# Reworking an antibody Fv against a bacterial aldehyde dehydrogenase

Target, a bacterial aldehyde dehydrogenase: MTATRFQRRPAVARLLAGRRDLLVVSGLGAPSYDVAAAGDHERNFYLWGAMGSAALVGLGLALAQPKVPVLVVTGDGEMLMGLGGLATVALRNPGNLSIVVLDNGLYGETGGQESHTSGPTDLRAVARGCGIADARTVTSETELAALATRAHAPGNGTVFARIPIDPAPLPRILPPRDGVFLKNRMRSALGLSPL

Starting Fv: VH: QVQLVQSGAEVKKPGSSVKVSCKASGYDINNHFTSWVRQAPGQGLEYLGIILASYGFKNYNEKFKGRVTITADKSTSTAYMELSSLRSEDTAVYYCARHALDFDPGEEGFEVWGQGTMVTVSS VL: DVVMTQSPLSLPVTLGQPASISCRSSQSLLNGDDDNLLYWFQQRPGQSPRRLIYKASNRDSGVPDRFSGSGSGTDFTLKISRVEAEDVGVYYCMQTIQDSRTFGQGTKLEIK

Folding the sequences together gives this model.
């Protein structure tokens, strides 16, 4: 009773609600389907084959667009494959980056294998140990609302948030897959050339 | 200079409704949590609900669900609490309070309370 | 529903002496970050409540050093090292581990 598991689609919809200039990077698999389920957007960049890179892609965007909020939505399995990136995030500590991990304790895209987060691995503690000062676990609707508000506005450094979710499988909602299209679309939304 | 100023005392009959206002000065109320708490004469504090209007988030104490409505007006930086189907046991001082979003480790934001609004329900 | 139980409910104290107020919850207030979501408020006579302590042990800005909070899980304590006349009032604990917040019954501190 000390930990609440969220329904993933409503939680992601809450994180994206009221967006204005928010850039979104979603990790491989279910997180990309969750972001797509909230509605496709020209400022969404869905990762289709870059397992373990979502946080660093988000970091790159945040550094390149320092006045624009950037939200990374990824899974515990994807984050586990890229933990070292959190040290790089902490070193740069951009105030416009929020990294959200939807944690079901399973590798959903690999057949439901248990991940280390259903065992001894505490992703919030790892992020804190990598030097991310604001690392939190979200277990209530009030805390989710606070995270969403923070994610849409620059702050005093990067936020890492773990959201425990119900592991029940949901239908896939497939976003655009073409990486060149996604890159060019986002650059256009930012007023940049497609180069 | 952060302040919450509430509307004045009200006397209501059983079965009617009351709407208490809470105006923020020194900040935009819609980007911060605002809670509503009441205190019956000689009694303790009782939570009614909370709002974060910028994202449409609301939570109500189940005891009052269906009778309490909490809203906010973005243009006037004012929160409202409406309690319907009033009973004599709803006689209380009603408070609003601001809760800051805590994004800094080890630090909660400033908490500010309104002065309270006495609502008396009598026939 | 998380039930918050305070003791004592009435606390007469000699000026300059210590005071201690207990708060017990029906379930753990530790969140996933090992923070205790327990808060202490003071309500002086005729005034609105004022937060003293957040997350069990952190004093709010402007709160005198004589106030301290301690405890973890289900058992918490507010201590006043030396009671002053201005400390007269009612003290409440509150939890936020659930979205629906609940308060303890209150402890009335009086100078005897």

Numbering runs sequentially along each chain rather than following an antibody scheme. Every structure and binding verdict here came from computation, not experiment.

The site centred on a target helix running from Glu141 to Arg150. The heavy chain covered its face, laying hydrophobic side chains over Thr142, Ala145, Ala146 and Thr149. The light chain supplied polar contacts, with its Asp99 at the start of the helix and its Asp33 against target Arg124, Arg136 and Thr137.

## 1. Heavy-chain L101I and light-chain D99Y

Heavy-chain Leu101 rested on target Ala146 and Thr149, while light-chain Asp99 hydrogen-bonded to target Thr142 and the Glu141–Thr142 backbone. With both swapped, predicted binding was reduced, and the starting design remained the reference.

The candidate could not be placed reliably. Aspartate suits the exposed amides at a helix's start, so its loss was a plausible cause, though neither swap was tested alone.

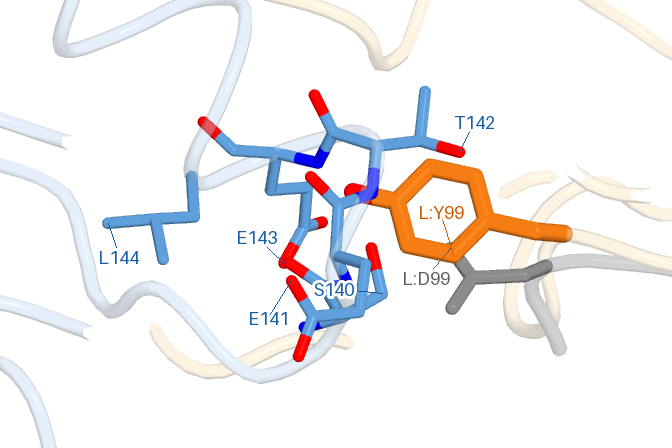
Light-chain D99Y overlaid on the earlier pose, with the old side chain gray, the new one orange and target Ser140 to Leu144 blue. The close-ups each come from a single predicted structure, whose polar contacts are dashed; a bond that most other predictions lack is treated as absent in the text.

## 2. Heavy-chain Y55N and F103W

Heavy-chain Tyr55, in CDR-H2, touched target Ala17, Ala148, Thr149 and His152 and hydrogen-bonded to the Ala148 backbone. Heavy-chain Phe103, in CDR-H3, lay against target Arg136, Ala146 and Arg150. Computed binding went up sharply, and this candidate became the reference.

Asn55 hydrogen-bonded to the target's Ala145 backbone and to Thr149, which also gained a bond from heavy-chain Ser54. Trp103 kept the phenylalanine's partners and added target Leu147, Val159 and Ala161, while light-chain Gln27 left target Met1. The larger ring, the new hydrogen bonds or both could have produced the gain.

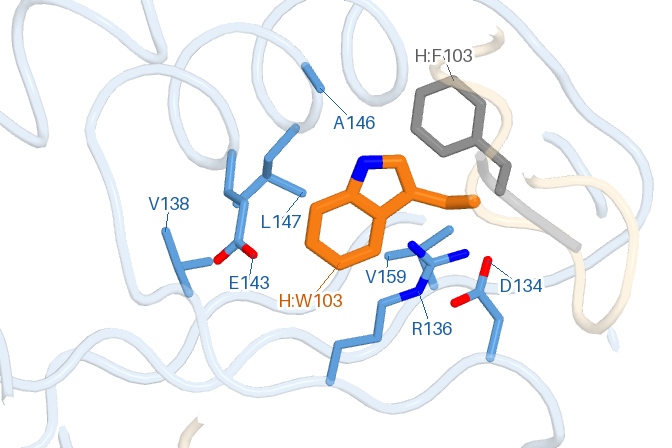
Heavy-chain F103W among target Arg136, Ala146, Leu147 and Val159.

## 3. Heavy-chain F57M and W103M

Methionine replaced both the new tryptophan and heavy-chain Phe57, which covered target Glu141, Thr142 and Ala145. The candidate was expected to be a much weaker binder than the reference.

No dependable pose emerged. Flexible chains may have been poor substitutes for broad, rigid rings.

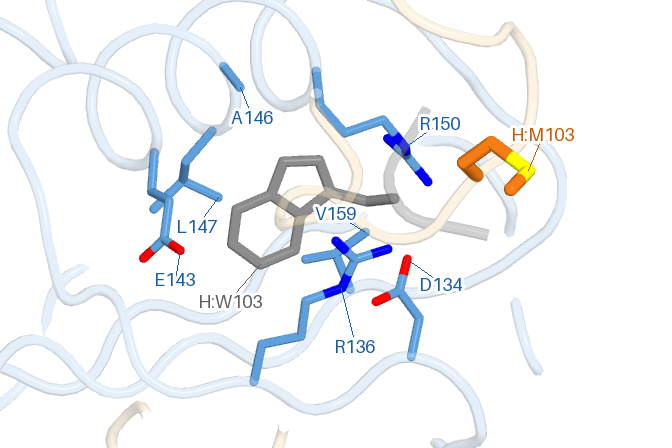
Heavy-chain W103M overlaid on the earlier pose, near target Arg136, Leu147 and Arg150.

## 4. Heavy-chain L52N and W103Y

Heavy-chain Leu52 sat on target Ala145, and heavy-chain Trp103 spanned the patch around target Ala146 and Leu147. These swaps were predicted to diminish binding greatly and were dropped.

The docking was too uncertain to read. Both swaps brought polar groups to largely nonpolar contacts, which may have been costly.

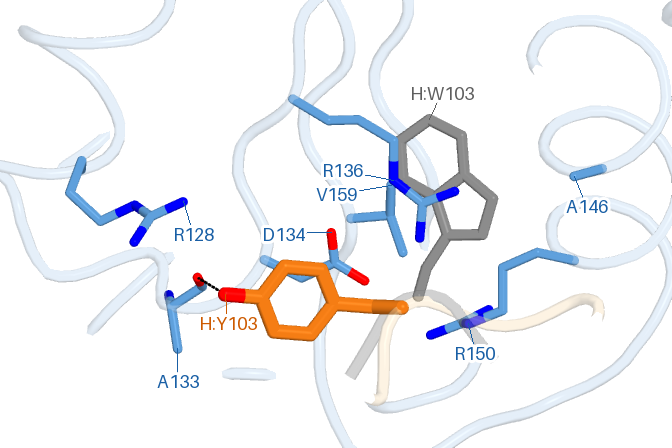
Heavy-chain W103Y with target Arg136, Ala146, Arg150 and Val159.

## 5. Heavy-chain F33Y, S54R and P105E

In the heavy chain, Phe33 leaned on target Thr142 and Ala146, Ser54 bonded to target Thr149, and Pro105 had no lasting partner. Computed binding fell steeply, so the reference stood.

With no trustworthy pose, I could only suspect that the added hydroxyl or the bulky arginine crowded the helix.

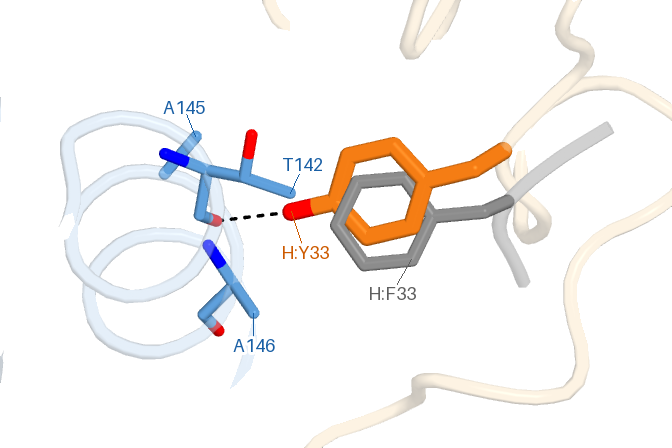
Heavy-chain F33Y beside target Thr142, Ala145 and Ala146.

## 6. Heavy-chain F57P and light-chain N31L and D99L

These positions surrounded the start of the helix, where heavy-chain Phe57 packed, light-chain Asp99 hydrogen-bonded, and light-chain Asn31 grazed target Thr139 and Glu143. Predicted binding was greatly reduced, and nothing was kept.

The model settled on no clear arrangement. Leucine cannot reproduce aspartate's side-chain hydrogen bonds, and proline might have distorted CDR-H2.

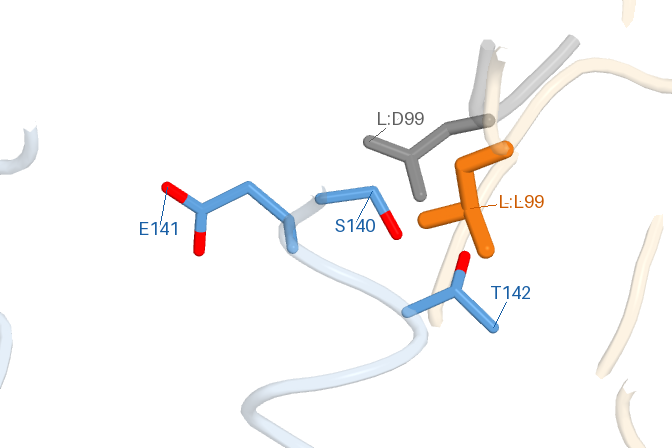
Light-chain D99L overlaid on the earlier pose, by target Ser140, Glu141 and Thr142.

## 7. Heavy-chain F57N and P105N and light-chain S28T

Of these residues, only heavy-chain Phe57 consistently touched the target, at Glu141, Thr142 and Ala145. The result was expected to be a far weaker binder and was set aside.

Its placement was unresolved. Losing the ring seemed the likeliest cause, consistent with the methionine and proline candidates, although Phe57 was never swapped alone.

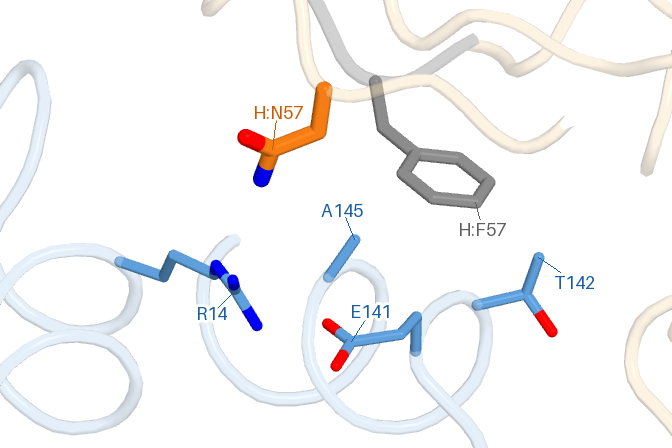
Heavy-chain F57N with target Arg14, Glu141, Thr142 and Ala145.

## 8. Light-chain G32H and L37N

In CDR-L1, Gly32 brushed target Thr137 and Thr139, and Leu37 just reached target Glu143. Predicted binding was essentially unchanged, and the reference stayed.

His32 packed against target Thr137, but Asn37 found no regular partner, and heavy-chain Leu101 lost its packing on the helix. Gains and losses may have cancelled.

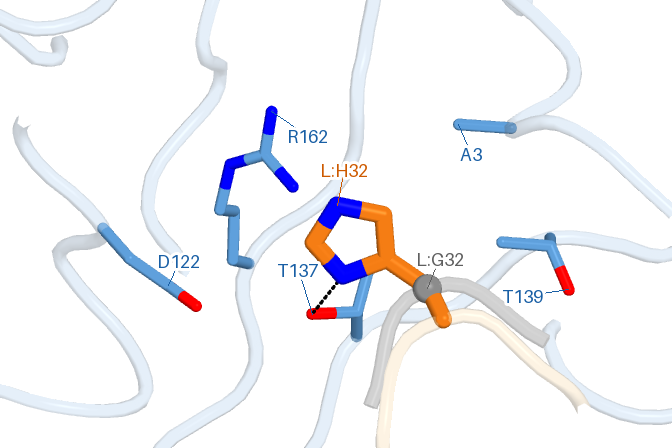
Light-chain G32H near target Thr137, Thr139 and Arg162.

## 9. Heavy-chain D102R and light-chain G32L

Heavy-chain Asp102 hydrogen-bonded through its backbone to target Arg136, while light-chain Gly32 skimmed target Thr137 and Thr139. Together the swaps were predicted to boost binding, and both entered the reference.

Leu32 nestled against target Ala3, Thr137 and Thr139, whereas Arg102 made no persistent contact in this model. That suggested leucine filled the space more fully than histidine had, but a contribution from the arginine could not be excluded.

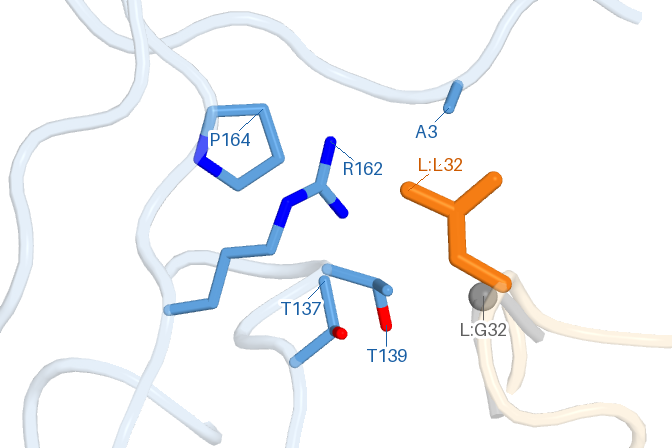
Light-chain G32L with target Ala3, Thr137 and Thr139.

## 10. Light-chain D33S and D99E

Light-chain Asp33 formed a salt bridge with target Arg124, touched Arg136 and hydrogen-bonded to Thr137. Light-chain Asp99 held the start of the helix. Computed binding went down a long way, and the aspartates were retained.

Ser33 kept only a bond to the target's Thr137 backbone, while Glu99 preserved its predecessor's hydrogen bonds. Light-chain Asp34 took up target Arg124, and heavy-chain Glu108 lost a salt bridge to target Arg136. The contacts pointed toward D33S, though the longer glutamate might also have strained the fit.

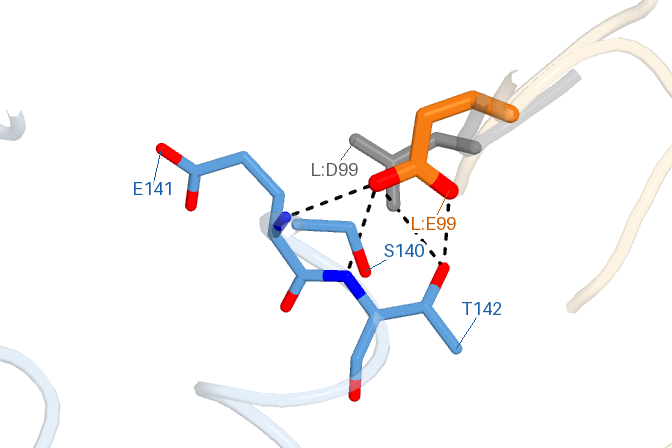
Light-chain D99E beside target Ser140, Glu141 and Thr142.

## 11. Heavy-chain N31T and N55L

Heavy-chain Asn31 lightly touched target Thr149, and heavy-chain Asn55 bonded to that threonine and the Ala145 backbone. Predicted binding was reduced, leaving the reference in place.

Thr31 had no stable contact. Leu55 packed against target Ala145 and Ala148, and its backbone bonded to target Arg14. However, the asparagine's bonds disappeared, as did the heavy-chain Ser54 bond and Glu108 salt bridge. Extra packing, including heavy-chain Phe33 on target Ala145, apparently did not repay those polar losses.

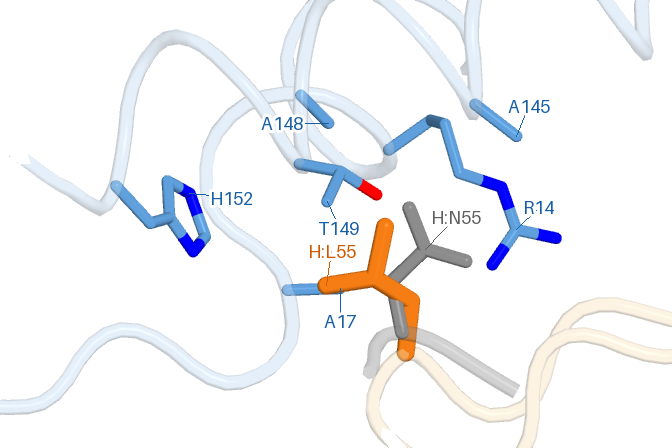
Heavy-chain N55L among target Arg14, Ala145, Ala148 and Thr149.

## 12. Heavy-chain N31S and F57I and light-chain D33S

This candidate altered heavy-chain Asn31 near target Thr149, heavy-chain Phe57 on the helix, and light-chain Asp33 at target Arg124. It was expected to bind far more weakly and was discarded.

No convincing pose was found, but earlier candidates lacking either Phe57 or Asp33 had fared similarly, making both losses suspect.

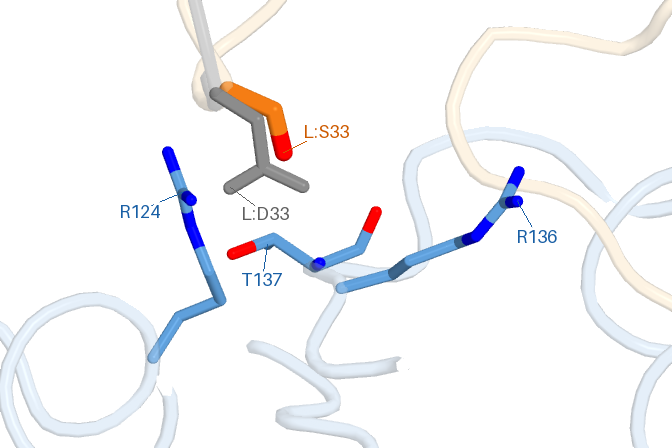
Light-chain D33S overlaid on the earlier pose, with target Arg124, Arg136 and Thr137.

## 13. Heavy-chain H99K and L101I and light-chain R101Y

Heavy-chain His99 had no consistent target contact, heavy-chain Leu101 by now only grazed target Ala146, and light-chain Arg101 brushed target Thr142. Predicted binding improved, making this the reference.

Heavy-chain Ile101 packed against target Ala146 and Thr149. Lys99 remained unengaged, the tyrosine's contact stayed marginal, and light-chain Asp99 shifted its packing from target Glu141 to Thr142. Isoleucine may have fitted the helix better, though it was not isolated. Its presence here also suggested that D99Y had been the first candidate's liability.

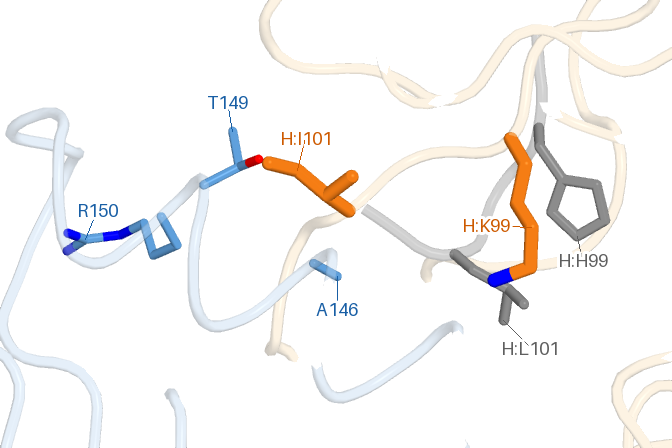
Heavy-chain L101I and H99K, with the old binder overlaid on the new pose, and target Ala146, Thr149 and Arg150.

## 14. Heavy-chain T34I and E108I and light-chain D60A

None of these residues, Glu108 included, steadily touched the target in the current reference. Computed binding stayed about level, and the swaps were not adopted.

The replacements were equally uninvolved, which probably explained the tolerance.

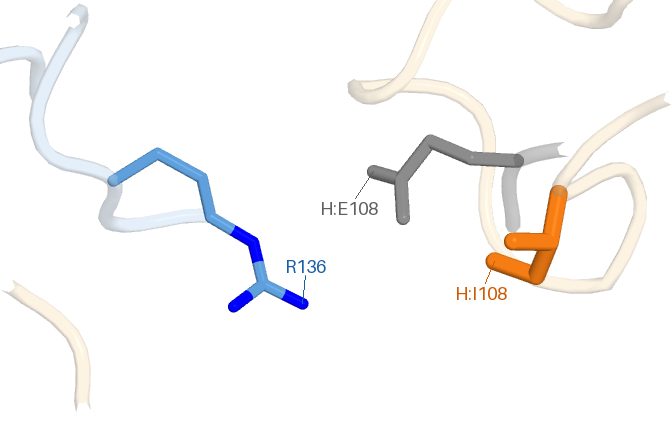
Heavy-chain E108I and target Arg136.

## 15. Heavy-chain N55L, D104T and P105L

In the heavy chain, Asn55 still bonded to target Ala145 and Thr149, Asp104 had no regular partner, and Pro105 skimmed target Ala133. The swaps were predicted to diminish binding, and the reference held.

Leu55 merely rested on target Ala145, and neither new CDR-H3 residue engaged. As in candidate 11, losing the asparagine's hydrogen bonds was the likely cost.

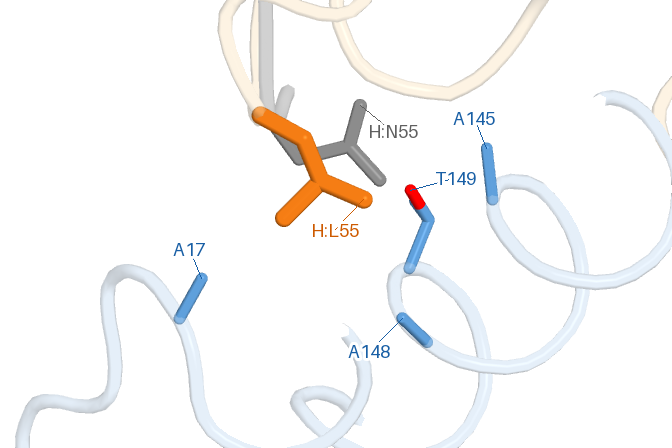
Heavy-chain N55L with target Ala17, Ala145, Ala148 and Thr149.

## The final design and what the predictions favored

Candidate 13 was the best overall, with predicted binding far above the start. It carried heavy-chain Y55N, H99K, L101I, D102R and F103W, plus light-chain G32L and R101Y.

Final Fv: VH: QVQLVQSGAEVKKPGSSVKVSCKASGYDINNHFTSWVRQAPGQGLEYLGIILASNGFKNYNEKFKGRVTITADKSTSTAYMELSSLRSEDTAVYYCARKAIRWDPGEEGFEVWGQGTMVTVSS VL: DVVMTQSPLSLPVTLGQPASISCRSSQSLLNLDDDNLLYWFQQRPGQSPRRLIYKASNRDSGVPDRFSGSGSGTDFTLKISRVEAEDVGVYYCMQTIQDSYTFGQGTKLEIK

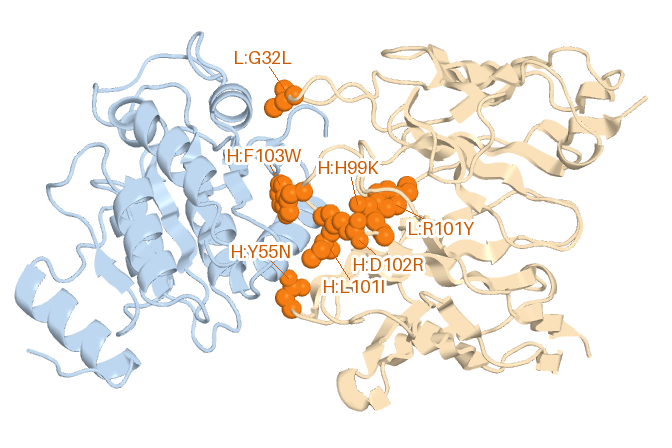
The final complex, with the target pale blue, the binder pale orange and side chains that differ from the start as orange spheres.

The predictions favored hydrophobic cover for the helix's small side chains, from heavy-chain Phe33, Leu52, Phe57 and Ile101, bordered by small polar residues, heavy-chain Ser54 and Asn55, bonding to target Thr149. They also favored tryptophan at heavy-chain 103, although its only steady partner in the final model was target Arg150.

On the light chain, they favored leucine at 32 against target Thr137 and Thr139, aspartate at 33 for target Arg124, and aspartate at 99 for the start of the helix.

Because swaps came in groups, each preference remained an inference. With that caution, the predictions argued against replacing either aspartate, removing the ring at heavy-chain 57, shrinking heavy-chain 103, or trading the hydrogen bonds at heavy-chain 55 for hydrophobic bulk.